A phenylalanine on a β-strand sat amid the mostly small or polar residues of this site on the target, a HalOD1 output domain-containing protein from Salinigranum. The binder was a nanobody, numbered here sequentially rather than by an antibody scheme. However plausible, all the structures and binding effects below were computed, not measured.

Target sequence: MADSDRHAVDGEPRQYSRDTTSPCSHAIVSAVATHLDCSPLDLEPLYLRVDPDALDALVDRQTGDTRTLSVSFGFAGCTVDADRHRIHVARDADTTLPDH

Starting nanobody: QVQLQESGGGLVQAGGSLRLSCAASGSDSRFPFMGWYRQAPGKEREFVAGIKYFGNTDYADSVKGRFTISRDNAKNTVYLQMNSLKPEDTAVYYCAVSRLFIYLGGEYFGRKGDYWGQGTQVTVSS

Predicted complex (target, then binder):
């Protein structure tokens, strides 16, 4: 029951636990692809939004007196918040307000 | 280009309340961070409150317990409810938003926004 909900077909915000054996950048691409129910190859390149090597170094190499660090940005039509342990993803609503 | 429209400032007596609003518009208007800053005459601009897209909040110590930040992601709008106002809260309040935000847990990291509003005056009289 609790572990069956891999699909985010309704666009609800979801958290994805990170595999500790993969870099943050890879985890982000995988989580967003899962969230959108598509192949990672269908997504825009992550480097258009952030430098993947810098992101990995910043998030995954937290040591010493650094508490929890997270990075938030837009990617592939989603808002992403990532730290060492999890990727939080929400798809932007189709209902962007048109009153302009 | 991003446009920020602030409202809600004014003159209020000490102990009173005000609610600031800031609506962000423009193409590609996703903002992981939205926040409020203020600047009193002769002082540096200082952070007041910030909120991440997913709801996490952070506050300057001087306003904790009195101010509440919230956002409506569908409207790209951030709000600041200011209660128990004091004369030292008198300042121009600026809305700021960012497309990339780095948060260091327990402490707000950085005092920068990618886009800033023109500011709204809040004056608290004794």
């Amino acid at each position: 029951m609790a572990d069956s909900d891999r699909h985010a077909v309704d666009g609800e915000p979801r958290q994805y636990s990170r595999d500790t054996t993969s870099p943050c950048s890879h985890a982000i691409v995988s989580a967003v692809a899962t969230h959108l129910d598509c192949s990672p190859l269908d997504l825009e390149p992550l480097y258009l939004r952030v430098d993947p090597d810098a992101l990995d170094a910043l998030v995954d190499r937290q040591t010493g007196d650094t508490r929890t660090l997270s990075v938030s940005f837009g990617f592939a039509g989603c808002t992403v918040d990532a730290d060492r342990h999890r990727i939080h993803v929400a798809r932007d609503a189709d209902t962007t307000l048109p009153d302009h | 280009q991003v446009q920020l429209q602030e409202s809600g400032g004014g003159l209020v007596q000490a102990g009173g309340s005000l609610r600031l609003s800031c609506a962000a518009s423009g193409s590609d208007s996703r903002f992981p961070f939205m926040g409020w800053y203020r600047q009193a005459p002769g002082k540096e601009r200082e952070f007041v409150a910030g909120i991440k897209y997913f709801g996490n909040t952070d506050y300057a110590d001087s306003v904790k317990g009195r101010f509440t930040i919230s956002r409506d992601n569908a409207k790209n709008t951030v709000y600041l409810q200011m209660n128990s106002l004091k004369p030292e809260d008198t300042a121009v309040y600026y809305c700021a938003v960012s497309r990339l935000f780095i948060y260091l847990g327990g402490e707000y990291f950085g005092r920068k926004g990618d886009y800033w509003g023109q500011g709204t005056q809040v004056t608290v009289s004794s």

In the starting model, CDR3 ran alongside a target strand, with binder Phe101, Tyr103 and Gly105 hydrogen-bonded, backbone to backbone, to target Ser72, Ser70 and Thr68. Binder Pro32 and Leu100 rested against the target's phenylalanine, Phe73, while Phe54 of CDR2 lay across neighbouring strands. Each mutant was compared with the parent sequence, meaning the best design up to that point.

The first mutant paired Lys52Asn in CDR2 with Arg99Trp in CDR3 and came out behind in the prediction. The lysine had made a hydrogen bond to target Ser70 and a salt bridge to Asp81, and the shorter, neutral asparagine kept neither. Tryptophan, like arginine, only grazed target Ser72 to Gly74. Binder Phe54 gained some packing, but Gly105 lost its backbone bond. Neither mutation could be blamed separately.

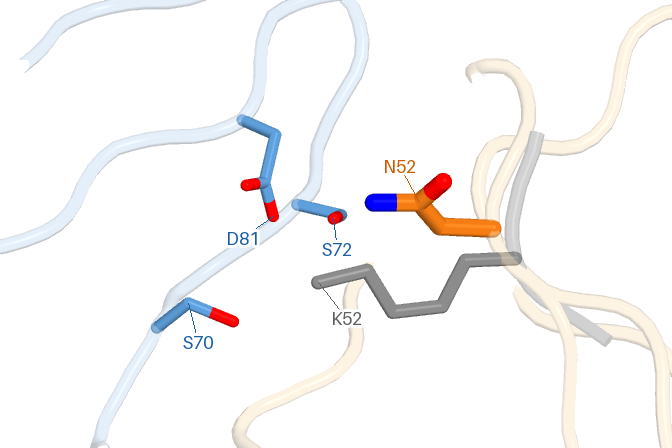
Lys52Asn, with the old side chain in gray, the new one in orange, and target Ser70, Ser72 and Asp81 in blue. In every panel, a dashed line is a polar contact in that particular model; some don't hold up in repeat predictions, and the text doesn't count them.

Pro32Leu, in CDR1, came out far behind. The proline had nestled against target Ser72 and Phe73, and with leucine the nanobody could not be placed reliably. Proline is compact and restrains the backbone, so the replacement may have crowded the strand or changed the loop's shape.

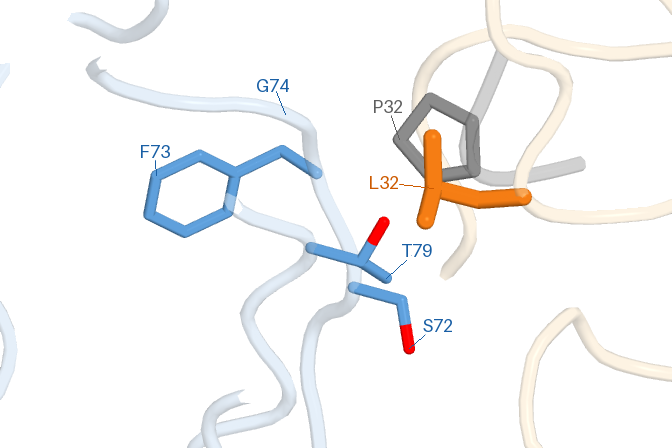
Pro32Leu beside target Ser72, Phe73, Gly74 and Thr79.

With Arg99Gln, the prediction stayed about level. Either side chain merely brushed target Ser72, Phe73 and Gly74, which suggested that the positive charge contributed little. Binder Phe54 picked up a contact with target Pro13, but the mutation was not kept.

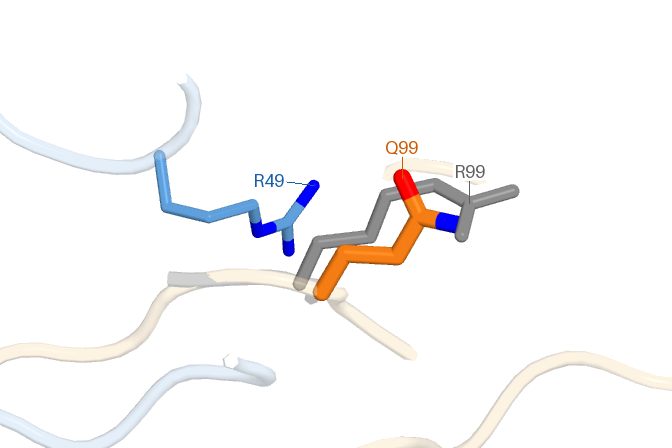
Arg99Gln, shown with target Arg49.

Pro32Ile and Phe54Val together put the mutant far behind the parent sequence. No dependable binding mode emerged. The pair removed both the proline beside target Phe73 and the aromatic ring that had covered target Thr79, Asp81, His88, Val89 and Ala90, and either loss might have been responsible.

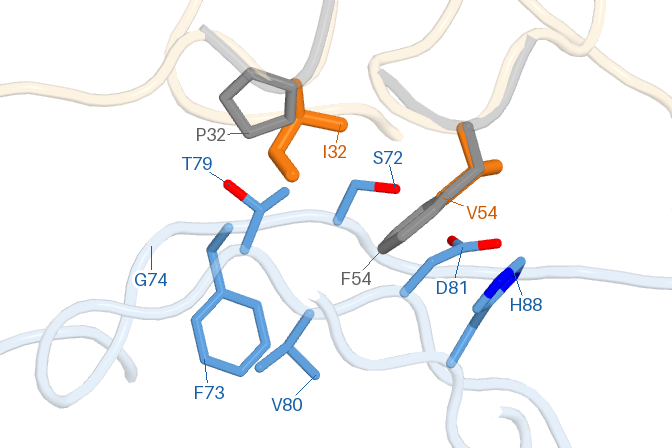
Pro32Ile and Phe54Val laid onto the parent's pose, near target Ser72, Phe73, Thr79, Asp81 and His88.

Phe54Arg also came out far behind in the prediction, and the position of the nanobody became uncertain. Although arginine could in principle pair with target Asp81, a flexible, charged chain was probably a poor substitute for a flat, nonpolar ring spread over the face of the sheet.

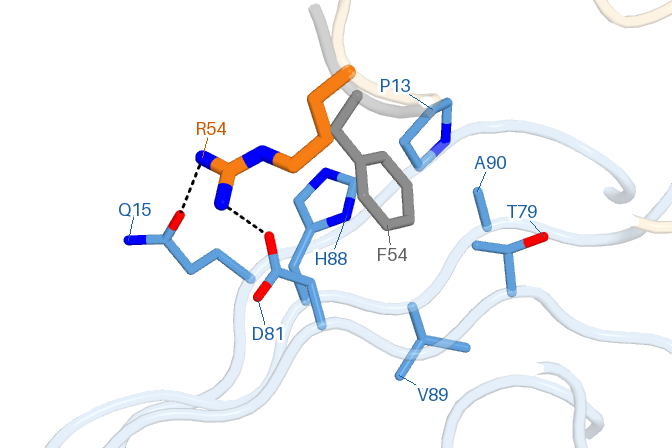
Phe54Arg among target Pro13, Thr79, Asp81, His88 and Ala90.

Arg30Ser, in CDR1, came out ahead. The arginine had leaned on target Asp92 and formed a salt bridge with it, whereas the serine hydrogen-bonded to target Thr79. A salt bridge can yield little once the costs of shedding water and immobilising a long side chain are paid, and a small residue may simply have fitted better. Ser30 entered the parent sequence.

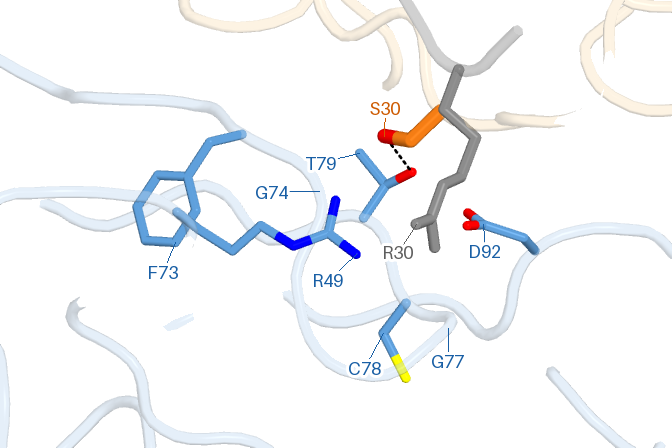
Arg30Ser with target Arg49, Gly74, Thr79 and Asp92.

The mutant carrying Pro32Ala and Gly106Pro fell far behind. Alanine still touched target Ser72 but no longer packed against Phe73. In CDR3, the new proline gave up glycine's faint contact with target Arg67, and neighbouring Gly105 lost its backbone bond to target Thr68. A rigid residue may have distorted the end of the paired strand, though the two effects could not be separated.

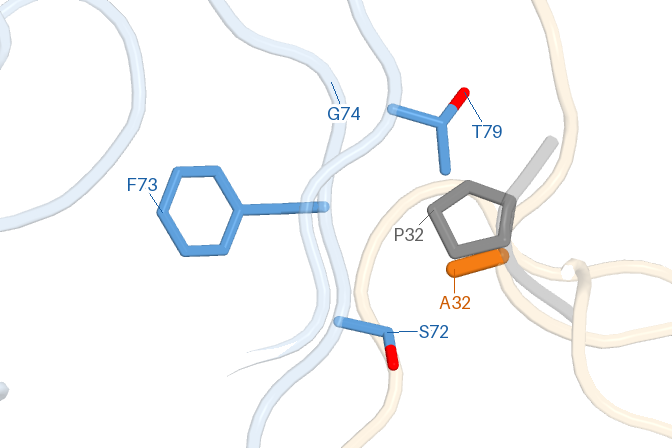
Pro32Ala next to target Ser72, Phe73, Gly74 and Thr79.

Tyr103Arg, in CDR3, came out behind in the prediction. Arginine preserved the backbone hydrogen bond to target Ser70, so the contacts did not explain the setback.

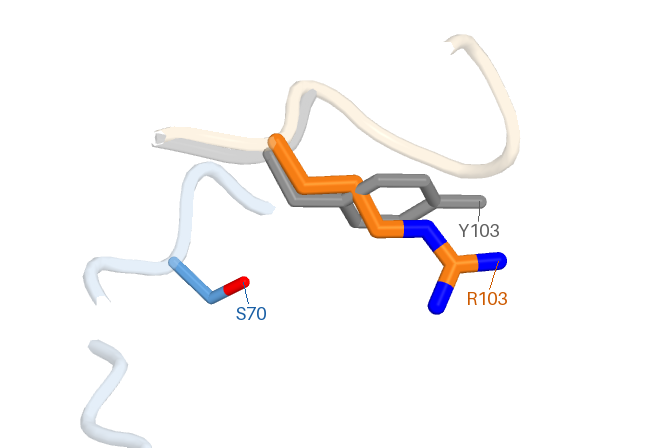
Tyr103Arg opposite target Ser70.

Combining Pro32Ile with Leu104Val left the design far behind. The parent's proline had rested on target Ser72 and Phe73, and its leucine on target Leu69, but the mutant gave no trustworthy complex. The earlier result with Pro32Leu made loss of the proline the likelier cause, without clearing the valine.

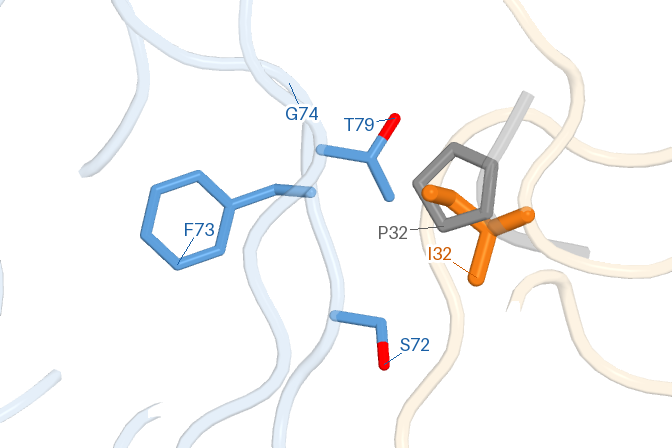
Pro32Ile with target Ser72, Phe73, Gly74 and Thr79.

Lys52Leu with Leu100Val came out ahead in the prediction. Leu52 gave up the lysine's bonds to target Ser70 and Asp81 and only skimmed Asp81. Binder Tyr103, however, now packed against both residues and hydrogen-bonded to Asp81, perhaps using room the lysine had vacated. Val100 kept the contact with target Phe73 and added Val50, a suitably nonpolar partner. The credit belonged to the pair, and both mutations joined Ser30 in the parent sequence.

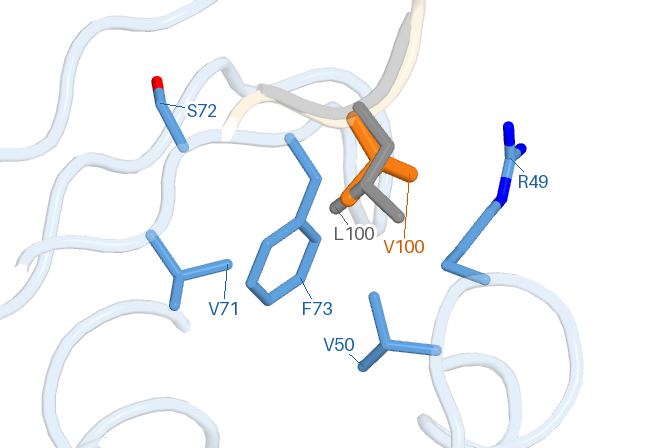
Leu100Val among target Arg49, Val50, Val71 and Phe73.

Pro32Leu, repeated on this new parent sequence, again came out far behind. Without the proline against target Ser72 and Phe73, the nanobody found no convincing placement. The added contacts elsewhere had apparently not made this spot more tolerant.

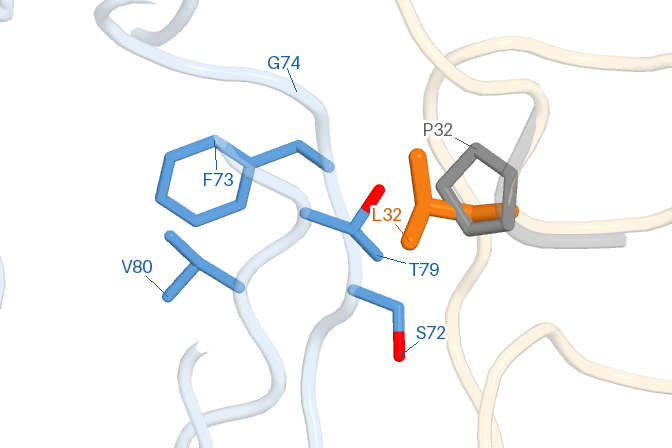
Pro32Leu near target Ser72, Phe73, Thr79 and Val80.

The prediction put Phe54Asn with Tyr103Glu behind. Asparagine made no lasting contact where the phenylalanine had spanned the sheet. Glutamate held the backbone bond to target Ser70 but lost the tyrosine's packing and its hydrogen bond to target Asp81, whose like charge may have repelled it. Binder Ser29 gained a contact with target Gly74, while binder Tyr53 lost one that the parent made with target Ala90. Either missing ring could have mattered.

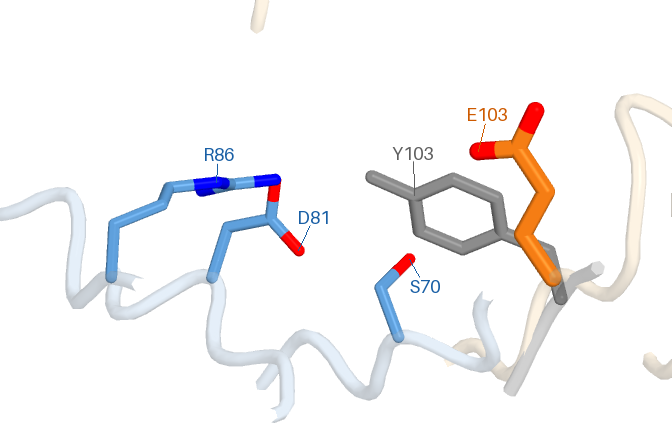
Tyr103Glu with target Ser70, Asp81 and Arg86.

Leu104Tyr came out about even with the parent sequence. Tyrosine maintained the leucine's packing against target Leu69 and also reached Arg67 in the adjoining loop. The extra contact brought no predicted advantage, so leucine stayed.

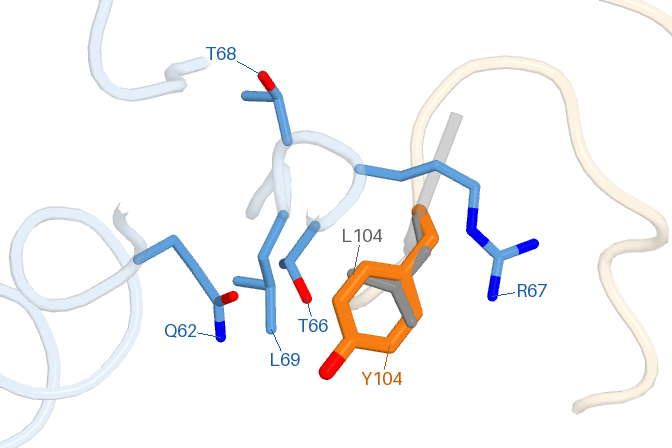
Leu104Tyr beside target Arg67, Thr68 and Leu69.

Ser30Tyr landed behind in the prediction. It traded the hydrogen bond to target Thr79 for packing against target Arg49, Gly74, Gly77 and Asp92, plus a hydrogen bond to the Gly77 backbone. Touching more of the target did not make a better design. As with the original arginine, accommodating a bulky side chain here may have cost more than it returned.

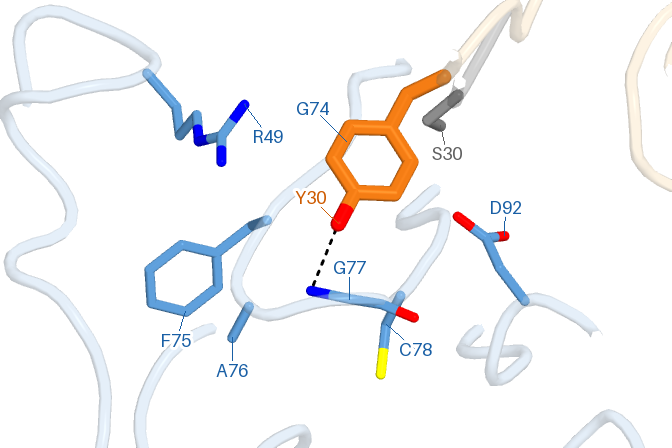
Ser30Tyr among target Arg49, Gly74, Gly77 and Asp92.

Ile102Lys and Gly105Pro, both in CDR3, came out far behind, with no reliable arrangement of the complex. In the parent, Ile102 lay against target Leu69 and Val71, a nonpolar surface ill suited to a charge. Gly105 had bonded to the backbone of target Thr68, and proline restricts backbone angles and lacks an amide hydrogen. Either mutation could plausibly have disrupted the strand pairing.

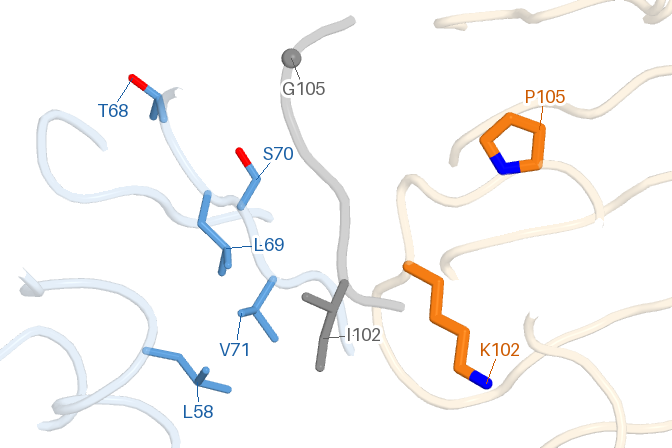
Ile102Lys and Gly105Pro laid onto the parent's pose, with target Leu58, Thr68, Leu69, Ser70 and Val71.

Arg111Ala, later in CDR3, left the prediction essentially unchanged. Neither residue engaged the target consistently, which probably explained the indifference. The arginine was retained.

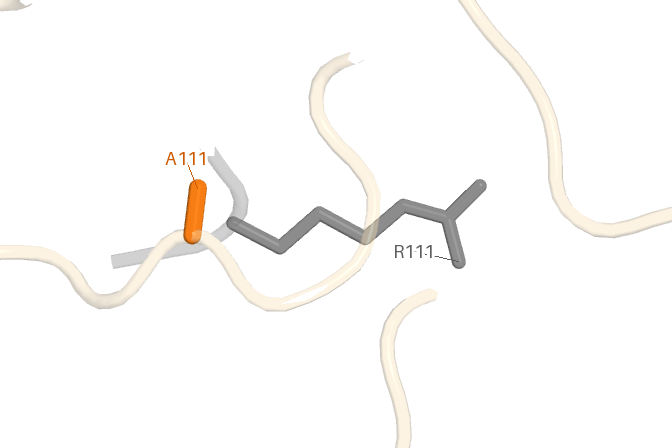
Arg111Ala, with no target residue near enough to be drawn.

Ser30Gly came out about level and was not carried forward. The serine's hydrogen bond to target Thr79 gave way to one from the glycine backbone to target Asp92. Binder Phe54 gained a contact with target Pro13, and binder Tyr53 lost its contact with target Ala90. Small size therefore seemed to matter more at this position than the particular bond to Thr79.

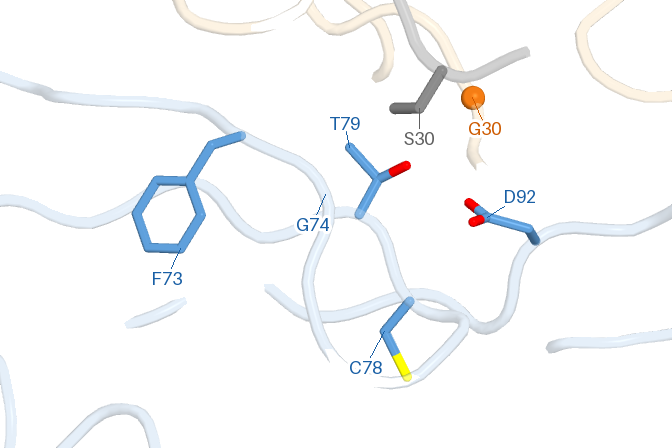
Ser30Gly near target Phe73, Gly74, Thr79 and Asp92.

Val100Ile with Tyr103Gly came out behind in the prediction. Isoleucine, though larger, only grazed target Val50 and Phe73, where valine had packed. Glycine kept the backbone bond to target Ser70 but had no side chain to offer Ser70 or Asp81, and binder Ile102 lost its packing against target Val71. The loss could have come from either mutation or both.

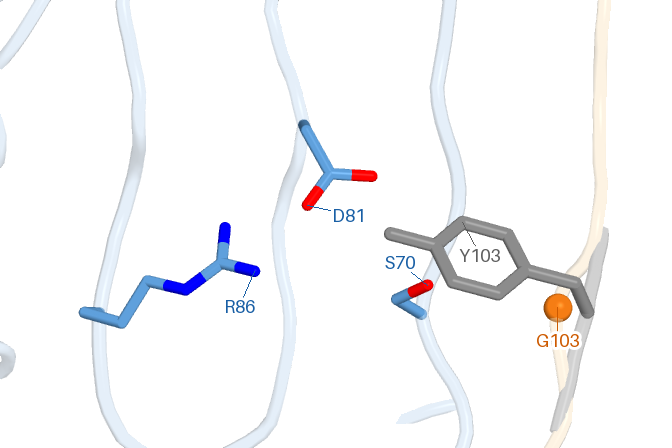
Tyr103Gly opposite target Ser70, Asp81 and Arg86.

The best design overall carried Arg30Ser, Lys52Leu and Leu100Val. It came out far ahead of the starting nanobody in the prediction, and its interface was modelled with confidence.

Final nanobody: QVQLQESGGGLVQAGGSLRLSCAASGSDSSFPFMGWYRQAPGKEREFVAGILYFGNTDYADSVKGRFTISRDNAKNTVYLQMNSLKPEDTAVYYCAVSRVFIYLGGEYFGRKGDYWGQGTQVTVSS

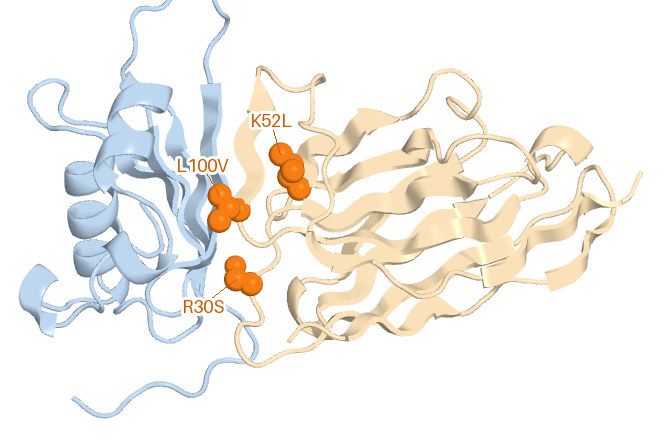
The final complex, with the target in pale blue, the binder in pale orange and the side chains that differ from the start as orange spheres.

Against this target, the predictions favored a CDR3 whose backbone paired with the target strand through Phe101, Tyr103 and Gly105. Nonpolar side chains accompanied that pairing, with binder Val100 on target Val50 and Phe73, Ile102 on target Leu69 and Val71, and either leucine or tyrosine at 104 on target Leu69. Tyrosine was preferred at binder position 103, where it reached target Asp81 once Leu52 and Val100 were present.

In the other binder loops, the predictions favored proline at 32 against target Ser72 and Phe73, a phenylalanine ring at 54 across the sheet, and a small residue at 30. Binder Asp28 kept its salt bridge to target Arg49 and Tyr53 its packing on target Thr79, though neither was tested. The clearest changes to avoid were replacing Pro32, putting arginine at 54 or 103, and adding bulk at 30. Lysine at 102 and proline at 105 or 106 also looked unfavorable, although each was seen only alongside another mutation.